Q: The target is a bacterial arsenite methyltransferase, with this sequence: MRKEKRPYVCPTELAGSLDNILRKAVHNPRKILEPYIRKNMTVLDLGCGPGYFTTELARLVGAEGRIIGVDLQQGMLEKTIRKIRGTYLEQRVKIHKCQEDKIGVPEKVDFVLLFWMIHEVPDQQRLFRELKSILNPDGRIWIIEPKIHVRKRSFNNMITLCELSGFEIIDRPKVCLSRTVLLSIRNK

The starting minibinder is: QSLDEFLEKNKEAFIKAFKKLKNLPRFKNFFDYTDEELDSIAKDPKKFKKAFLKFIKKLENLD

Backbone model:
Amino acid sequence: MRKEKRPYVCPTELAGSLDNILRKAVHNPRKILEPYIRKNMTVLDLGCGPGYFTTELARLVGAEGRIIGVDLQQGMLEKTIRKIRGTYLEQRVKIHKCQEDKIGVPEKVDFVLLFWMIHEVPDQQRLFRELKSILNPDGRIWIIEPKIHVRKRSFNNMITLCELSGFEIIDRPKVCLSRTVLLSIRNK
Amino acid sequence: QSLDEFLEKNKEAFIKAFKKLKNLPRFKNFFDYTDEELDSIAKDPKKFKKAFLKFIKKLENLD
């Protein structure tokens, strides 16, 4: 989708294949998510893709929690659906197809995971405004971006935009091959 | 799935990616290998794993 139009040093076709392989080789979803995801949370998995993190999120939030898996691409959502249908996780996950410039989720959420997707968003300011409108007052947003595609300066510019949008930095957790920032609403 | 099994399953994709990446300015200094050397280390799972882990370490240090 938008990956073909990004100006970066790594070709789009190669970057997509390499990203998938790197993620599977070095990322352990439970280890990454467990410190931050609590039982009974409603979690937005924005840019969920084929559900790599979605299933572990569903395990972590428990029977009373909920995951909203959101992606622009219907084909990716179908892969996520196939992963969860017929499993004990099925009732915990809701799938939602977003628009290019609008998430469109009507529920309030406790946590937003944006894993390796923000650099593909054309209007980050609009995105952060929408996220602020659906985040519960004590909620958190975790932005994780790939070092292979996102330079430190670009990531810092994105953080400045978050702060101007009314978020504040809580932490910068470490995730392999990634730059990350954990945010909350300022004056919660 | 162990890292060894994962790397063997995806070896051809990694080698293809390494050959292309080493010619890009941002990644030029990542690889000490010619294309022929990459093909050679791909035949030895232990050498390939070492090259892969070295690549990961360099990715972690990207600015």

All structures and effects here come from computation, not from experiment.

The first trial is R26L/F27L. Binder loop residue R26 hydrogen-bonds to the backbone of target K147 and I148, and F27 packs against target I148. What happens?

A: Predicted affinity decreases, and no reliable pose emerges. Leucine's side chain cannot make arginine's hydrogen bonds, but either mutation could be responsible.

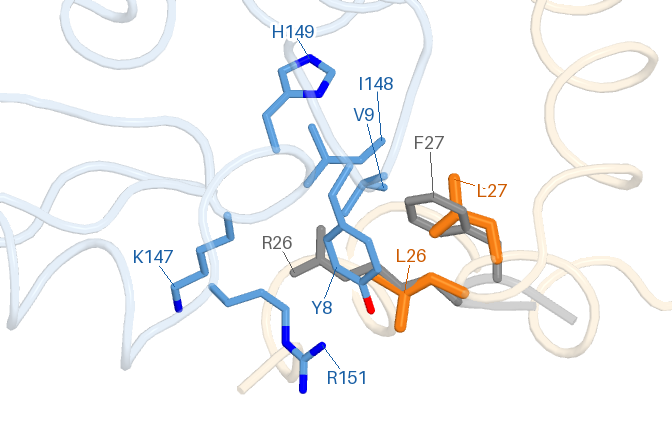
R26L/F27L near target K147, I148 and R151, with old side chains gray, new ones orange and target residues blue. These views use one predicted model apiece and draw its polar contacts as dashes; the text follows the consensus of the predictions, so the two can differ.

Q: And I56Y/E60Q in helix 3? I56 touches target V26 and L177; E60 forms a salt bridge with target K147 and hydrogen-bonds to the L177 backbone.

A: This lowers predicted affinity and leaves the placement uncertain. Tyrosine may crowd the hydrophobic patch, and glutamine lacks the charge for a salt bridge.

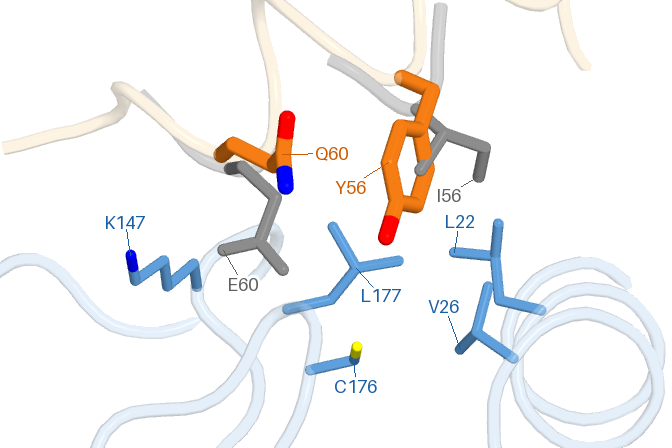
I56Y/E60Q beside target V26, K147 and L177.

Q: Next is F6D/L24F/R26H/F52Y. Binder F6 covers target I21, K24 and A25, L24 grazes P11, R26 bonds to the target backbone, and F52 meets A25.

A: Predicted affinity falls, without a trustworthy structure. Aspartate seems poorly suited to that largely nonpolar surface, though the mutations cannot be separated.

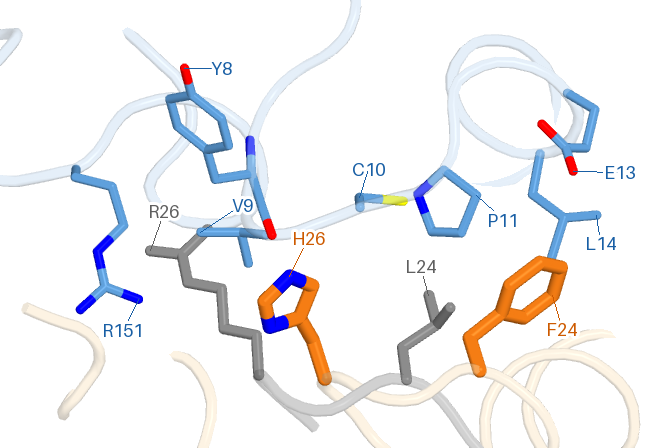
R26H and L24F near target P11, L14 and R151.

Q: What about F6L/A17Y/L24M/R26V? Besides the F6 and R26 contacts, it alters A17, which brushes target L14 and L18, and L24, which brushes P11.

A: Predicted affinity is essentially unchanged, so the parent stays. Y17 packs along the target helix and hydrogen-bonds to its S17, while M24 reaches target C10 and P11. These gains may offset L6 leaving target I21 and V26 giving up arginine's hydrogen bonds.

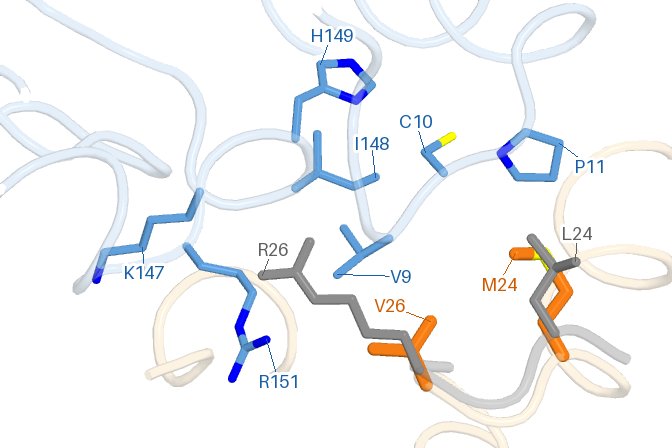
R26V and L24M near target V9, P11 and I148.

Q: How does F6L/K9E fare? F6 lies on target I21, K24 and A25; K9 has no stable contact.

A: Predicted affinity increases, making this the parent. L6 keeps all three contacts, E9 makes none, and binder D63 gains a backbone hydrogen bond with target K152. Leucine may fit better, or glutamate may complement the nearby positive charges.

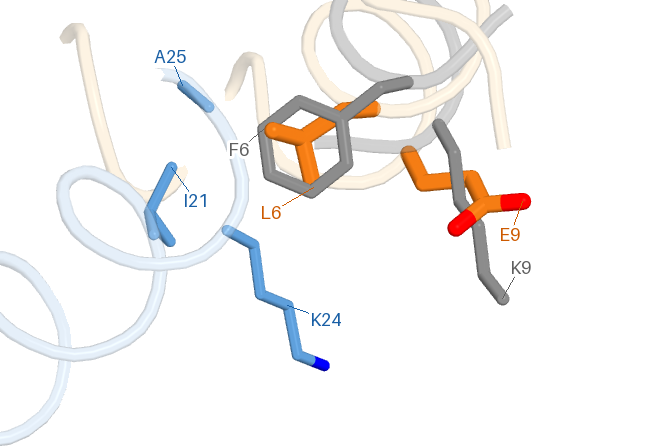
F6L/K9E near target I21, K24 and A25.

Q: Then A17L/I56V, where A17 touches target L18 and I56 spans target V26 and L177?

A: There is a decrease in predicted affinity. L17 adds target L14, but V56 loses target V26. The shorter valine may underfill this patch.

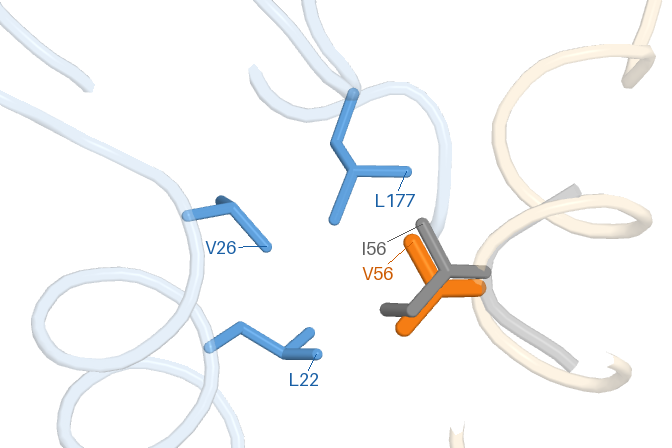
I56V beside target L22, V26 and L177.

Q: Consider A13T/E36A. A13 only skims target S17 and I21, and E36, in helix 2, has no lasting contact.

A: Predicted affinity rises, and both mutations carry forward. T13 packs on target I21, plausibly through its extra methyl group. A36 makes no contact, though an indirect contribution is possible.

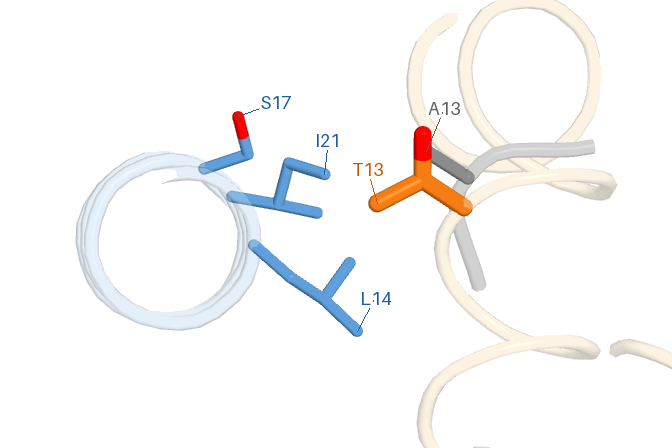
A13T near target L14, S17 and I21.

Q: What does E12Y/A17S/F48L/L59I do? A17 meets target L18, and L59 sits against target L22, I148 and L177. E12 and F48 have no steady partners.

A: It increases predicted affinity and becomes the parent. S17 keeps target L18, I59 releases target L22, and Y12 and L48 stay off the interface. Binder L21, F52 and F55 gain target I148, I21 and L22 respectively, while binder L6, F14 and F27 lose some packing. The helices may settle more favorably, but no single mutation can be credited.

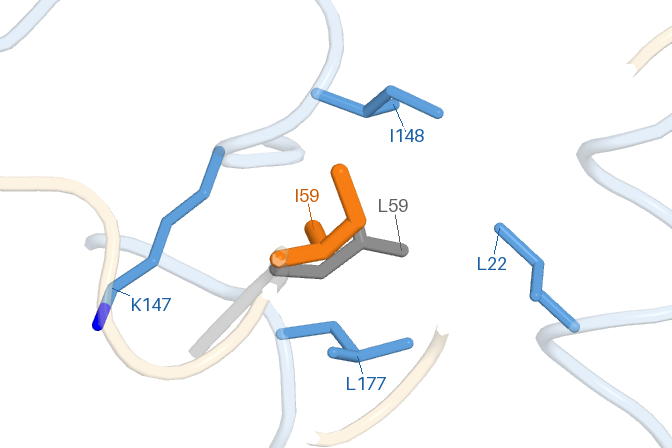
L59I among target L22, I148 and L177.

Q: Now L21A/F27M/F55D/I59F. Binder L21, F55 and I59 all press on target I148, which F27 grazes. F55 also covers target L18 and L22, and I59 touches L177.

A: Predicted affinity drops sharply, and the complex cannot be modelled with confidence. Putting aspartate into this hydrophobic cluster is probably costly, and the other mutations may disturb it further.

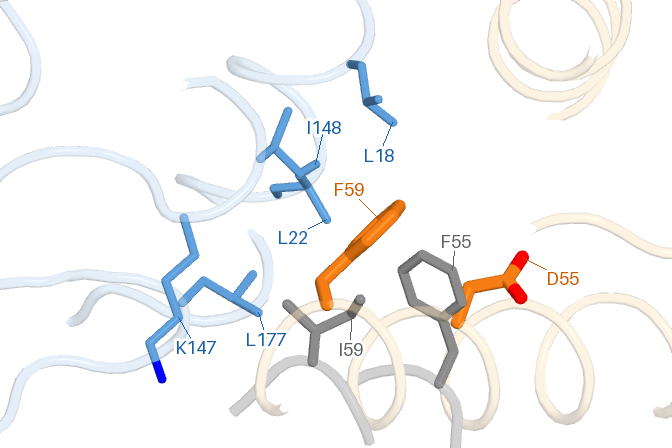
I59F and F55D among target L18, L22, I148 and L177.

Q: And Q1Y/L3E/L6W/S17R? Q1 and L3 lightly touch target K24 and A25 respectively, L6 packs on both, and binder S17 rests on target L18.

A: The decrease in predicted affinity is large. Y1 and E3 make no stable contact. W6 trades target K24 for packing and a hydrogen bond at I21, and R17 hydrogen-bonds to target S17. Binder F14 and F52 lose target L18 and I21, so the bulkier residues may displace useful packing.

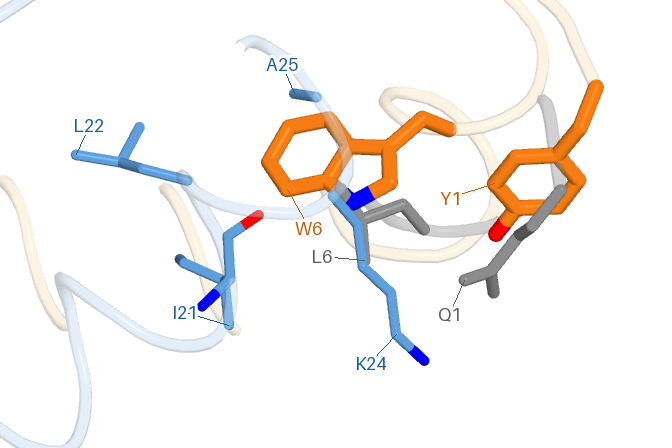
L6W and Q1Y near target I21, K24 and A25.

Q: What follows from L21F/E60I? L21 contacts target I148; E60 packs on target C176 and L177 and hydrogen-bonds to K147 and L177.

A: Predicted affinity goes down. F21 retains target I148, and I60 keeps the packing and its backbone bond to target K147. Isoleucine's side chain cannot hydrogen-bond to the target L177 backbone, a likely cost, and binder D63 loses its salt bridge with target K152.

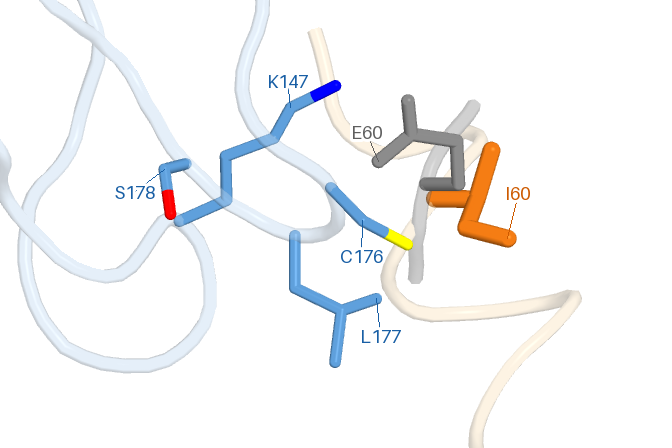
E60I beside target K147, C176 and L177.

Q: Take L6V/L21Y, with L6 on target K24 and A25 and L21 on target I148.

A: This pair decreases predicted affinity. V6 keeps its partners and Y21 adds target L18, but binder F52, F55 and I56 lose target I21, L22 and V26 respectively. The changed side chains may shift helix 3 off its patch.

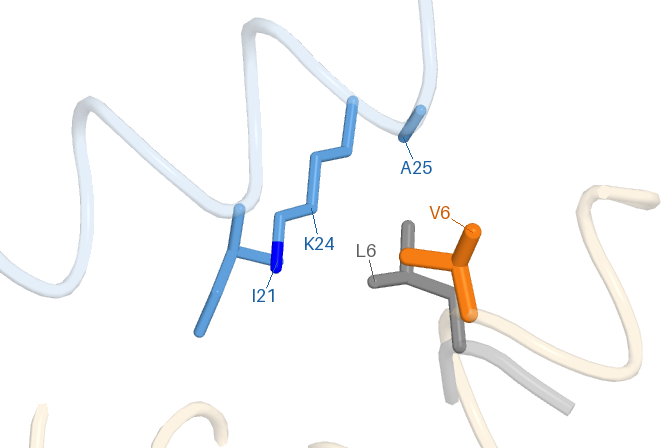
L6V near target I21, K24 and A25.

Q: Neither residue in L24M/K47A has a steady target contact. What is the effect?

A: Predicted affinity declines. M24 reaches target V9 and A47 touches nothing. Elsewhere binder K20, F27 and I59 gain packing, while L21 loses target I148 and D63 its salt bridge. The contacts give no clear explanation.

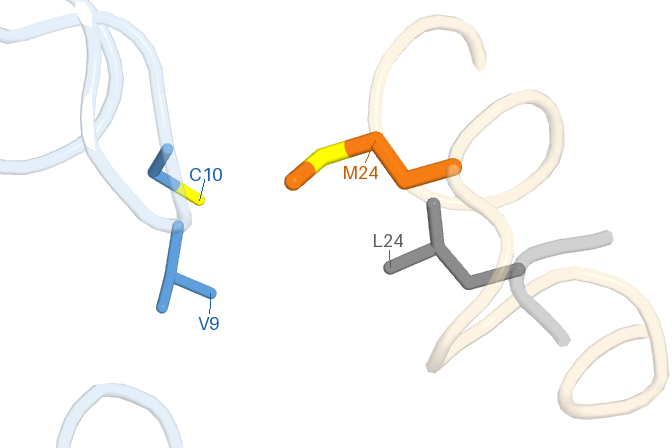
L24M near target V9 and C10.

Q: What about L6F/L62Q? L6 lies against target K24 and A25, and L62, in the binder's tail, against target K147.

A: Predicted affinity decreases greatly. F6 adds target I21, but Q62 only brushes target K147, I148 and R179, and packing shifts elsewhere. Since earlier parents accommodate F6, losing leucine's nonpolar contact with the lysine chain is a plausible cause.

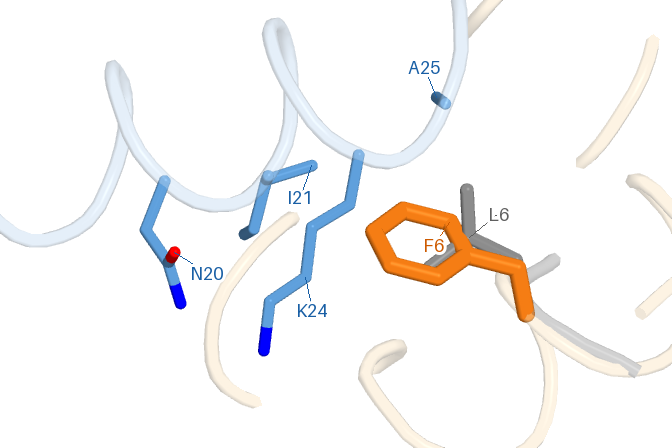
L6F near target I21, K24 and A25.

Q: And L21A/E60R? L21 packs on target I148, while E60 engages target K147, C176 and L177.

A: Predicted affinity falls steeply. A21 merely grazes target L14, and R60 keeps only its backbone bond to target K147. Binder F55 loses target L22, and D63 its salt bridge. Alanine probably leaves a gap, while arginine brings positive charge to an already basic loop.

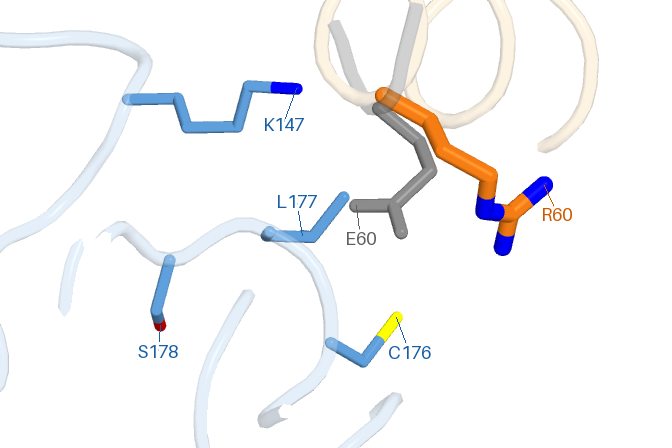
E60R beside target K147, C176 and L177.

Q: Which design is best overall?

A: The one carrying F6L/K9E/E12Y/A13T/A17S/E36A/F48L/L59I, with a confidently modelled interface and far higher predicted affinity than the start: QSLDELLEENKYTFIKSFKKLKNLPRFKNFFDYTDAELDSIAKDPKKLKKAFLKFIKKIENLD

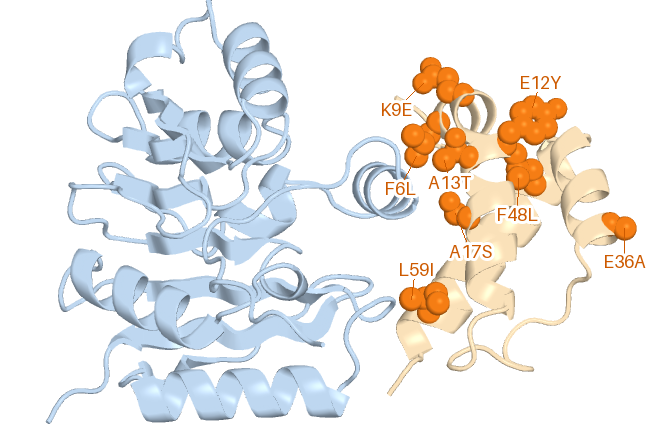
The final complex, with the target pale blue, the binder pale orange and side chains that differ from the start as orange spheres.

Q: What does this target want from a binder?

A: The predictions favor closely fitted hydrophobic packing. In helix 1, L6 covers target K24 and A25, N10 and T13 meet I21, F14 and a small residue at 17 meet L18, and L21 reaches I148. In helix 3, aromatic F52 and F55 and branched I56 and I59 cover target L18, I21, L22, A25, V26, I148 and L177.

Beside that surface, they favor an acidic E60 bonding to the target L177 backbone, a nonpolar L62 against target K147, and D63 paired with target K152. Binder R26 bonds to the target backbone despite neighboring R151 and R179, although one variant replaces it without a net predicted loss.

They disfavor charge at binder positions 6 and 55, resizing L21 or I56, replacing E60, and a polar residue at 62. Each caution rests on combined mutations, so the individual effects remain inferences.